Substitutions in a helical minibinder modelled against a Bacillaceae ferredoxin subunit

The target was a Bacillaceae protein annotated as the ferredoxin subunit of a nitrite reductase or ring-hydroxylating dioxygenase, possibly one domain of it. The site considered here consisted mostly of loops, with a small contribution from strands.

Target sequence: MKEQIVCQTSDIEPGHMMKTTFGKQTILVCRTPDGEFYAFLNQCIHQGAPLDKGMMCGATTAHSKPGDYDYCHHGEIIRCPWHGREFDIKNDGRMLASPDKKIPSFNVRIEDESIIVYK

Starting binder, 78 residues: GRELRRYLRRGRRITRELRRAVERGASDEEIERLIEEGDRVFQRIMEIARKLRKINPRVDIVVDEYQYEYLEALDRVQ

Modelled complex:
């Protein structure tokens, strides 16, 4: 398993994610709103759903101001498109409801605006 | 079905081989070959399971167990 440039930093806006490849595996590269990059296998642990078809959202807050309900805090949670399983990007892809389960993760570094993925 | 059982047997074997390869520090070439085959088998199992769960939802119990084990093995590759 070697290092591979999978895309450029300019390919992914903060709060967005993108499907690409690492070797022959389909992976998901996520950019959190604070600009950091993370990478995971593009498969939900439930039935193999393609995570790139889901969304990046946030955790629901316990309290919201009147008229301002913030059920999606953009950018730190991946929500699976098929059954709504949620995974914590900054906690190594662990499922919120059951943290013993996670999407397989990859290491990421940036070199000269290239996003490099490795294991 | 018989087809699902055949693919599950193959998929479980690949999962064991991948774990052993990682534990003993096998070459990148060997690990990449196992992942390539394992991913193909994984996708085939998911396809078969999607068709069969309409008839027998118990199939998901066995498939979910395999899926979890294979994905965990992939996560351990360094």
């Amino acid at each position: 398993m070697k290092e591979q440039i999978v895309c450029q930093t300019s390919d992914i806006e903060p709060g967005h994610m993108m499907k690409t490849t690492f070797g022959k595996q389909t992976i998901l590269v996520c950019r959190t709103p604070d600009g950091e990059f993370y990478a995971f296998l593009n498969q939900c642990i439930h039935q193999g759903a393609p995570l790139d078809k889901g969304m990046m959202c946030g955790a629901t807050t316990a309290h919201s101001k009147p008229g301002d309900y913030d059920y999606c805090h953009h950018g730190e949670i991946i929500r699976c498109p098929w059954h709504g399983r949620e995974f914590d990007i900054k906690n190594d892809g662990r499922m919120l409801a059951s943290p013993d389960k996670k999407i397989p993760s990859f290491n990421v570094r940036i070199e000269d605006e290239s996003i490099i993925v490795y294991k | 079905g018989r087809e699902l059982r055949r693919y599950l047997r193959r998929g479980r074997r690949i999962t064991r081989e991948l774990r052993r390869a990682v534990e003993r520090g096998a070459s990148d070439e060997e690990i990449e070959r196992l992942i390539e085959e394992g991913d193909r088998v994984f996708q085939r199992i998911m396809e078969i399971a999607r068709k069969l769960r309409k008839i027998n939802p118990r199939v998901d119990i066995v498939v979910d167990e395999y899926q979890y084990e294979y994905l965990e093995a992939l996560d351990r590759v360094q």

All structures and binding outcomes below were computed, and none was measured experimentally. Each round altered the working design, initially the starting binder, and substitutions were carried forward only if predicted binding improved. The starting binder could not be placed reliably on the target.

In round 1, after Q43K in helix 2, the binder was predicted to hold the target more loosely than the working design did. Lysine added a positive charge in place of a neutral amide, but neither version had a dependable pose from which to explain the loss.

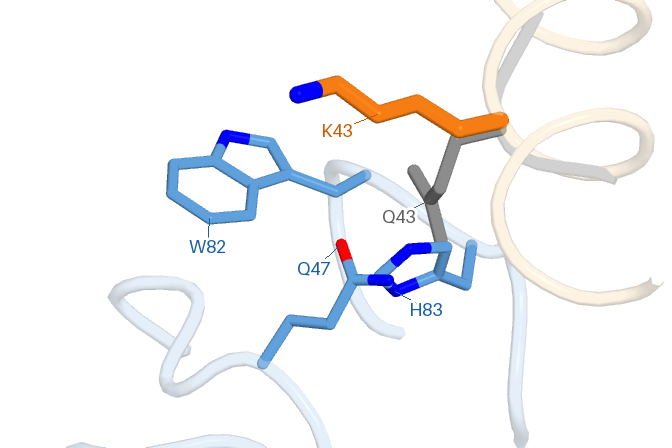
Q43K near target Gln47, Trp82 and His83, with the old binder laid onto the new pose, the old side chain gray, the new one orange and target residues blue. Throughout, dashed lines are the polar contacts of just the one model drawn; the text follows the consensus of the predictions, so the two can differ.

In round 2, after E36D in helix 2, the binder was expected to bind about as before. Shortening the side chain while keeping its charge left the placement unresolved, and Glu36 was retained.

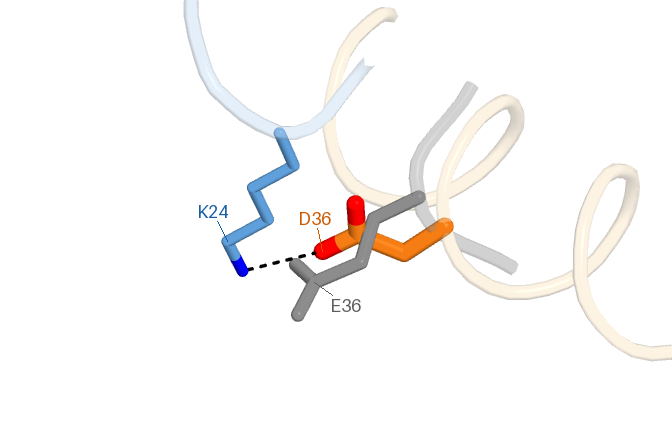
E36D with target Lys24.

The round 3 variant, D39N/L74T, was predicted to be the weaker binder. It removed a charge from helix 2 and put a small polar residue in place of a leucine in helix 3. No reliable contacts were available to apportion the loss.

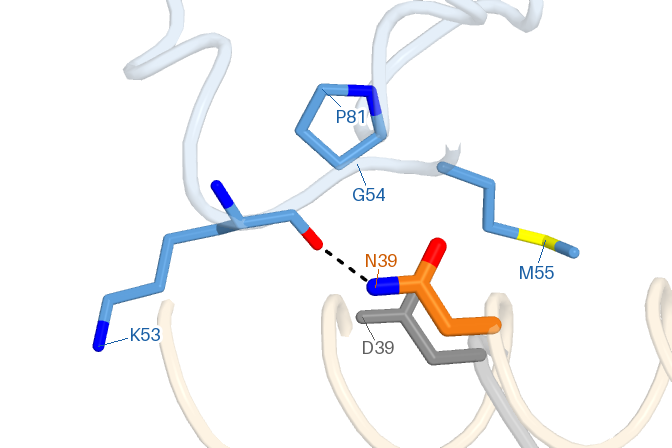
D39N near target Lys53, Gly54, Met55 and Pro81, with the old binder superposed on the new pose.

Under E36D/Q43K in round 4, the modelled interaction was disfavoured. The pose remained uncertain, but the earlier results for each of these helix 2 substitutions alone pointed to the lysine as the likelier cause.

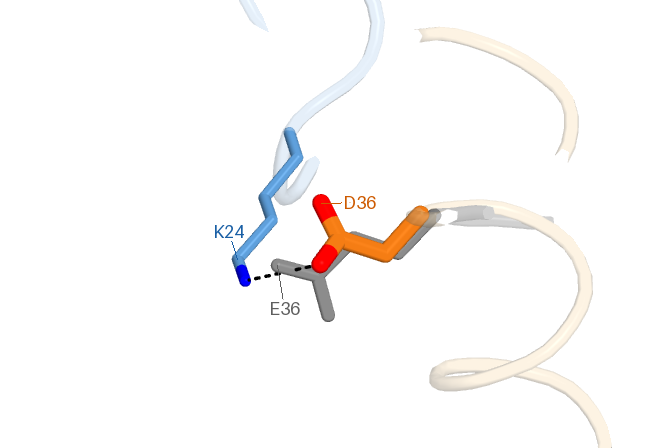
E36D in round 4, with target Lys24.

In round 5, after F42V/L71K, the binder was predicted to grip the target less firmly. A hydrophobic side chain shrank in helix 2 and another became charged in helix 3, without a credible binding mode emerging.

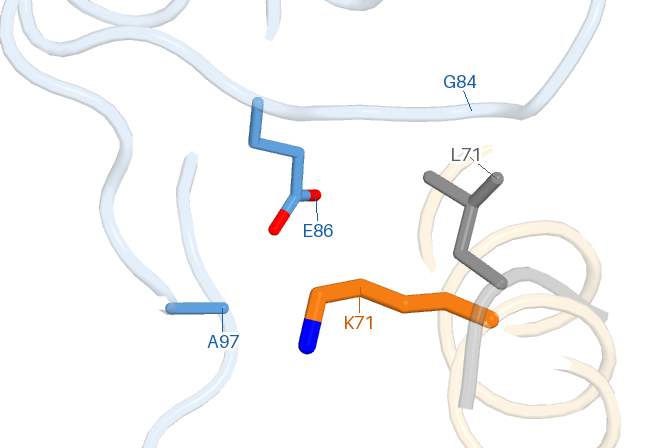
L71K near target Gly84, Glu86 and Ala97, with the old binder overlaid on the new pose.

After I31L/I35R in round 6, looser binding was expected. Both positions lay in helix 2, where one isoleucine became its isomer and the other a long cation. The uncertain pose offered no explanation.

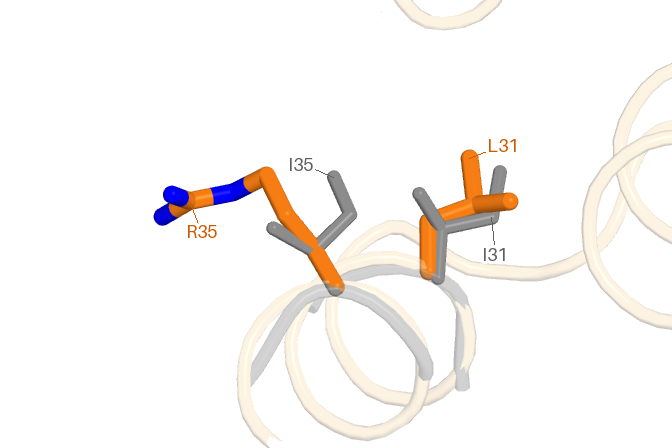
I31L/I35R, with the old binder overlaid on the new pose and no target residue close enough to draw.

The round 7 variant, E36N, was computed to be the weaker partner for the target. Since aspartate had been tolerated at this helix 2 position, the negative charge may have mattered, although no trustworthy contacts yet supported that inference.

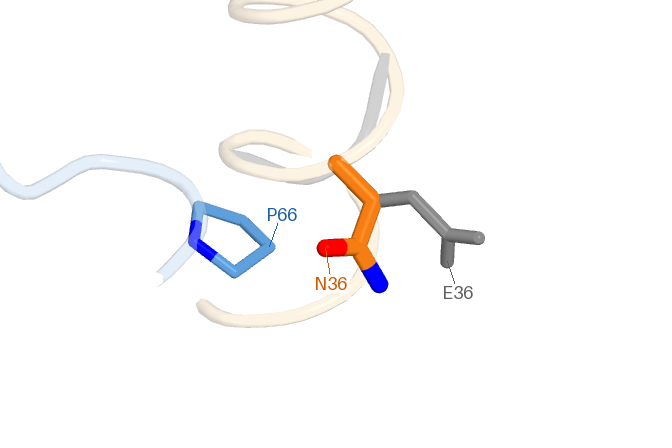
E36N near target Pro66, with the old binder superposed on the new pose.

Under M46Q/R50H in round 8, the predicted interaction was essentially unaffected. These substitutions, a turn apart on helix 2, introduced an amide and an imidazole without settling the pose, and were not kept.

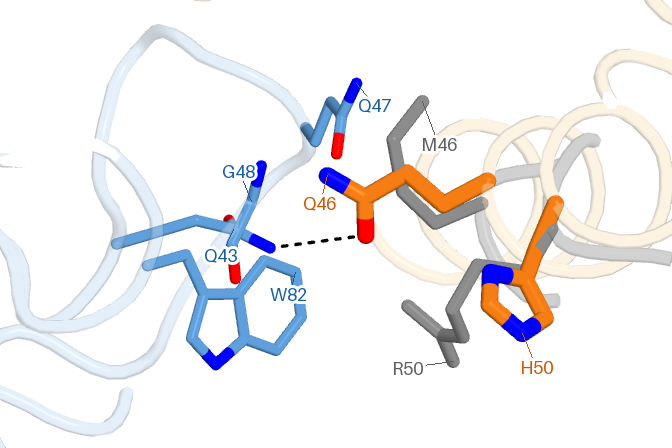
M46Q/R50H with target Gln43, Gln47, Gly48 and Trp82.

In round 9, after M46Y/R53F, the modelled hold on the target was looser than that of the working design. Aromatic rings replaced flexible side chains on helix 2, and the placement was still too doubtful to interpret.

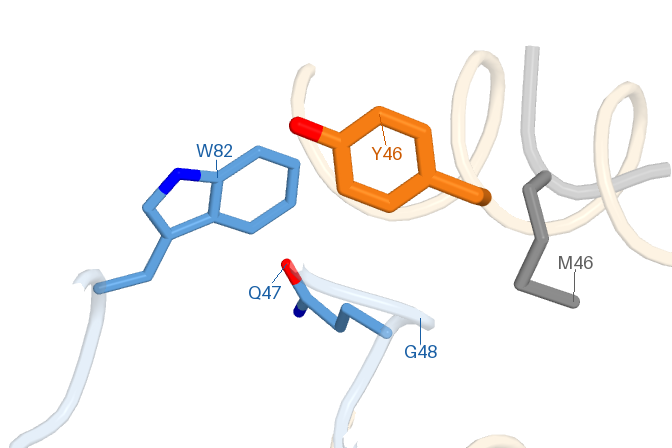
M46Y with target Gln47, Gly48 and Trp82.

After D75S/Q78N in round 10, the binder was expected to bind more weakly. The variant lost an acid in helix 3 and shortened the amide in the terminal loop, but had no well-defined interface to show which mattered.

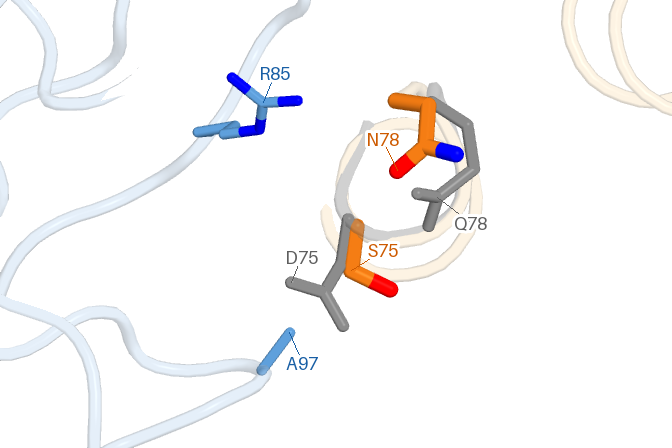
D75S/Q78N near target Arg85 and Ala97, with the old binder laid onto the new pose.

The round 11 variant, E36K/R50H, was predicted to be the poorer binder. Its pose was also unreliable. Charge reversal at binder position 36 was a plausible cause, given the asparagine result, but was not tested alone.

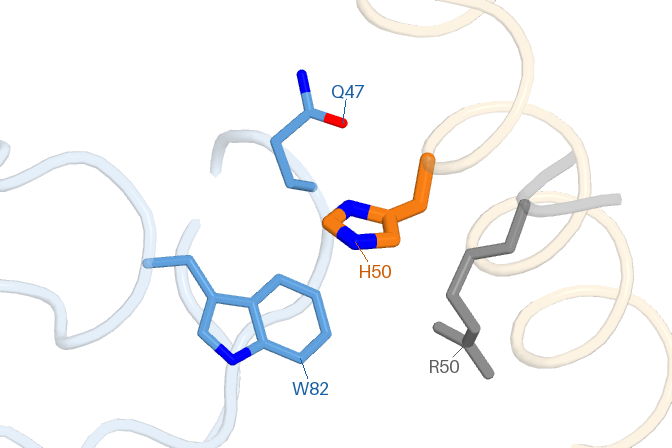
R50H with target Gln47 and Trp82.

Under R50W/Y68L in round 12, the computed interaction was less favourable. Helix 2 gained a bulky ring and helix 3 lost one, with no dependable contacts to account for the result. The starting sequence remained the working design.

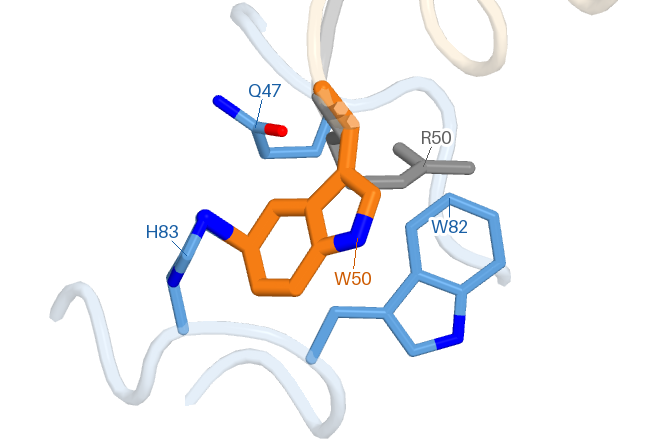
R50W near target Gln47, Trp82 and His83, with the old binder overlaid on the new pose.

In round 13, after F42R, the binder was predicted to hold the target far more tightly, and this variant became the working design. A defined pose appeared, in which binder Arg42, on helix 2, hydrogen-bonded to target Gln43 and packed against it. Arginine combines a long aliphatic stem with a hydrogen-bond-donating tip, which probably suited this polar loop better than a phenyl ring with no donor.

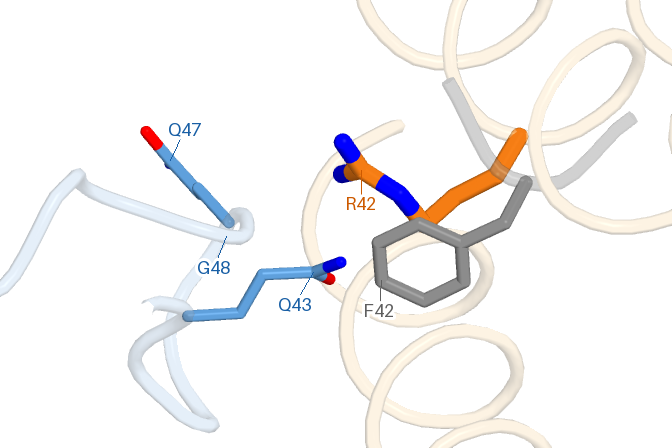
F42R with target Gln43, Gln47 and Gly48.

After R42H in round 14, looser binding was expected, and Arg42 was retained. Histidine kept the hydrogen bond to target Gln43 but not the packing. Binder Leu71 also lost its packing on target Gln43, and binder Gln67 its packing on target Ile45. New contacts from binder Arg53 and Gln67 to target Gln47, and from binder Asp75 to target Lys102, evidently did not compensate. The position therefore seemed to need the reach or charge of arginine as well as a hydrogen bond.

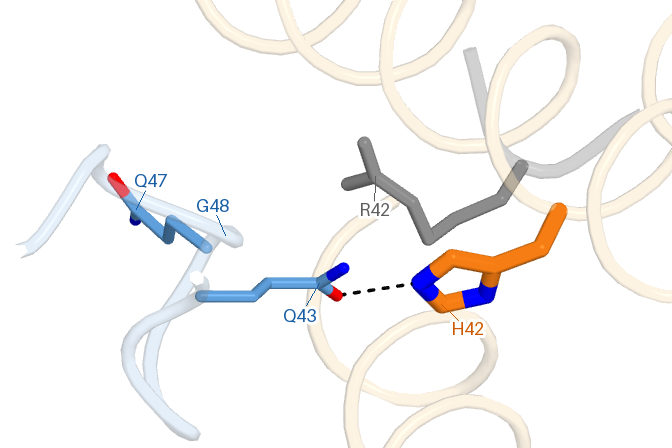
R42H with target Gln43, Gln47 and Gly48.

The round 15 variant, E36Y/D64L, was predicted to be a much weaker binder and was discarded. On helix 2, Glu36 had packed against target Lys24 and formed a salt bridge with it, whereas tyrosine only grazed it. On helix 3, Leu64 packed against target His46 and Gln47, which aspartate had scarcely reached. Binder Met46 meanwhile lost its packing on target Gln47, as did binder Gln67 on target Ile45. The broken salt bridge fitted the earlier preference for an acid at position 36, but a hydrophobic residue against the polar loop could also have contributed.

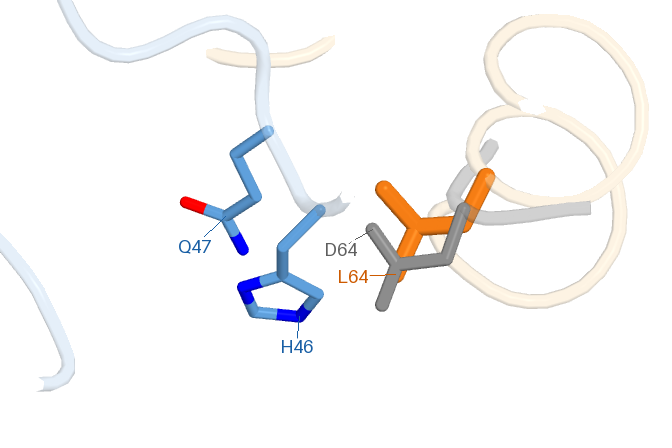
D64L with target His46 and Gln47.

Under D60Y in round 16, the modelled interaction was disfavoured, so Asp60 stayed. This helix 3 residue exchanged a hydrogen bond to target Gln47 for packing against it. Binder Asp64 gained a hydrogen bond to the backbone of that glutamine, and binder Asp75 packed on target Lys102. However, binder Arg42 and Leu71 no longer packed on target Gln43, nor binder Gln67 on target Ile45. The larger ring may have shifted the helices away from these neighbouring contacts.

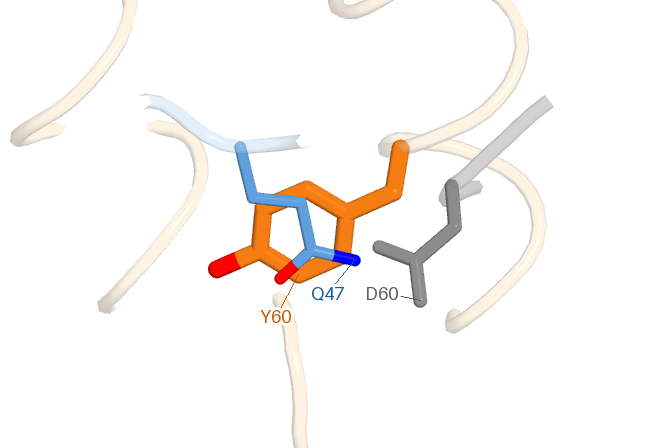
D60Y with target Gln47.

In round 17, after D39S/L71I, the predicted hold on the target was far looser, and neither substitution was kept. Binder Asp39 had only brushed target Gln43, and serine made no persistent contact. Binder Leu71 had packed on target Gln43, Ile45 and Pro104; isoleucine kept the latter two but met Leu41 instead of Gln43. Binder Gln67 moved its packing from target Ile45 to Gln47, and binder Glu32 gained a hydrogen bond to the backbone of target Met1. A β-branched side chain may have fitted this largely hydrophobic patch less well, although its effect could not be separated from removal of the acid.

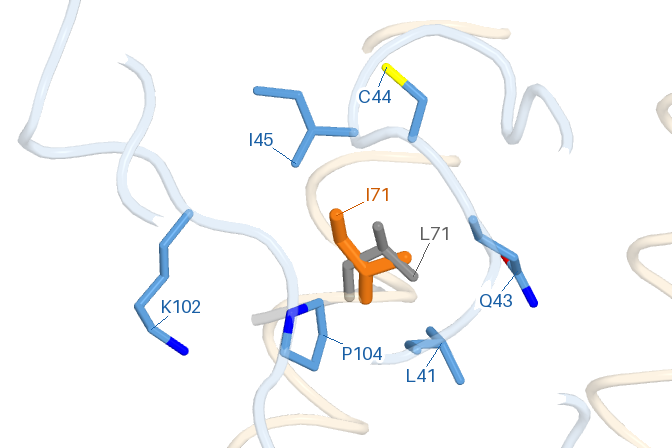
L71I with target Leu41, Gln43, Cys44, Ile45, Lys102 and Pro104.

After E32D/D64S in round 18, tighter binding was expected, and both substitutions entered the working design. On helix 2, Asp32 formed a salt bridge with target Lys2, where glutamate had had no lasting partner, and binder Asp28 packed on the same lysine. On helix 3, Ser64 replaced the glancing contact of aspartate with hydrogen bonds to target His46, including its backbone, and to Gln47, and it packed on His46. Binder Gln67 gained packing on both residues, while binder Tyr68 lost a hydrogen bond to the backbone of target Asp100. A small hydroxyl probably let the helix sit closer to the loop, but either substitution could have supplied the gain.

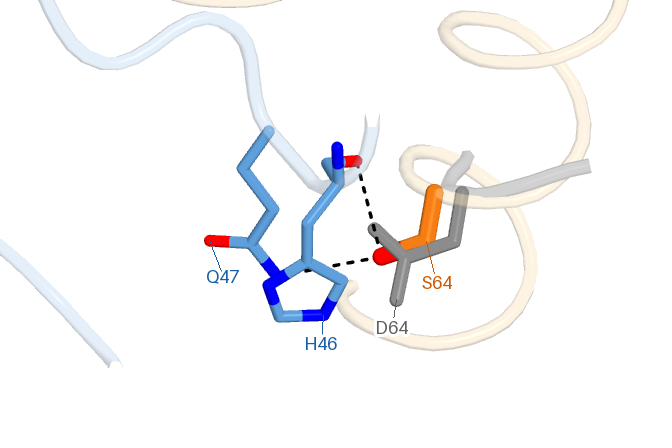
D64S with target His46 and Gln47.

The round 19 variant, D28E/E72M, was predicted to be the stronger binder and was adopted. On helix 3, Glu72 had made no stable contact, whereas methionine packed on target Pro104, a nonpolar surface suited to its flexible side chain. On helix 2, Glu28 only skimmed target Met1, in place of the packing of Asp28 on target Lys2. Binder Asp32 gave up its salt bridge to target Lys2 and packed on target Lys24. The added hydrophobic contact was a plausible source of the improvement, but was not isolated.

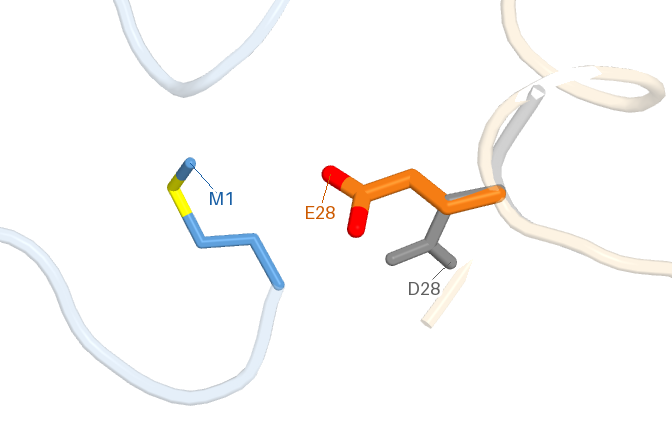
D28E near target Met1, with the old binder superposed on the new pose.

The best design overall carried D28E/E32D/F42R/D64S/E72M. It had a confidently modelled interface and was predicted to bind far better than the starting binder.

Final sequence: GRELRRYLRRGRRITRELRRAVERGASEEEIDRLIEEGDRVRQRIMEIARKLRKINPRVDIVVSEYQYEYLMALDRVQ

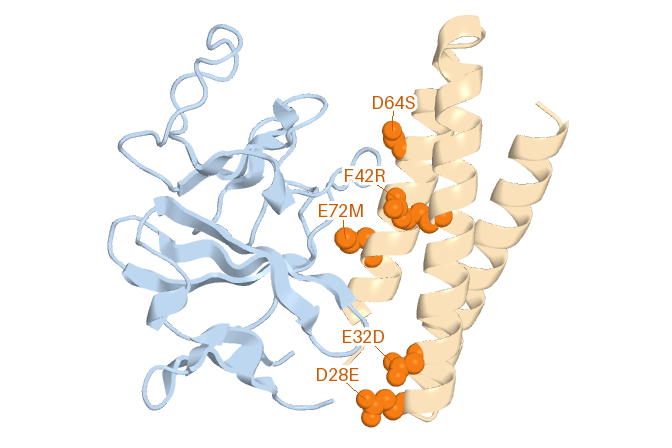
The final complex, with the target pale blue, the binder pale orange and side chains that differ from the start shown as orange spheres.

The predictions favoured a binder that met the target loop from Gln43 to Gln47 with hydrogen-bonding side chains. The clearest preference was for arginine at binder position 42, which bonded to and packed on target Gln43. Binder Asp60 and Arg53 hydrogen-bonded to target Gln47, against which binder Met46 packed, and the small Ser64 bonded to target His46. Binder Gln67 lay along the loop, bonding to target Gln43 and the Cys44 backbone.

Beside this loop, the favoured design placed binder Leu71 on target Leu41, Gln43, Ile45 and Pro104, binder Tyr68 on target Ile45 and Lys101, and binder Met72 on target Pro104. Acids met the surrounding lysines, with binder Glu36 bridging to target Lys24 and binder Asp75 to target Lys102 and Lys119. The predictions argued against phenylalanine or histidine at binder position 42, tyrosine at 60, lysine at 43 and loss of the acid at 36. Leucine at 64, lysine or isoleucine at 71, and loss of Asp39 or Asp75 also warranted caution, although each was tested only alongside another substitution.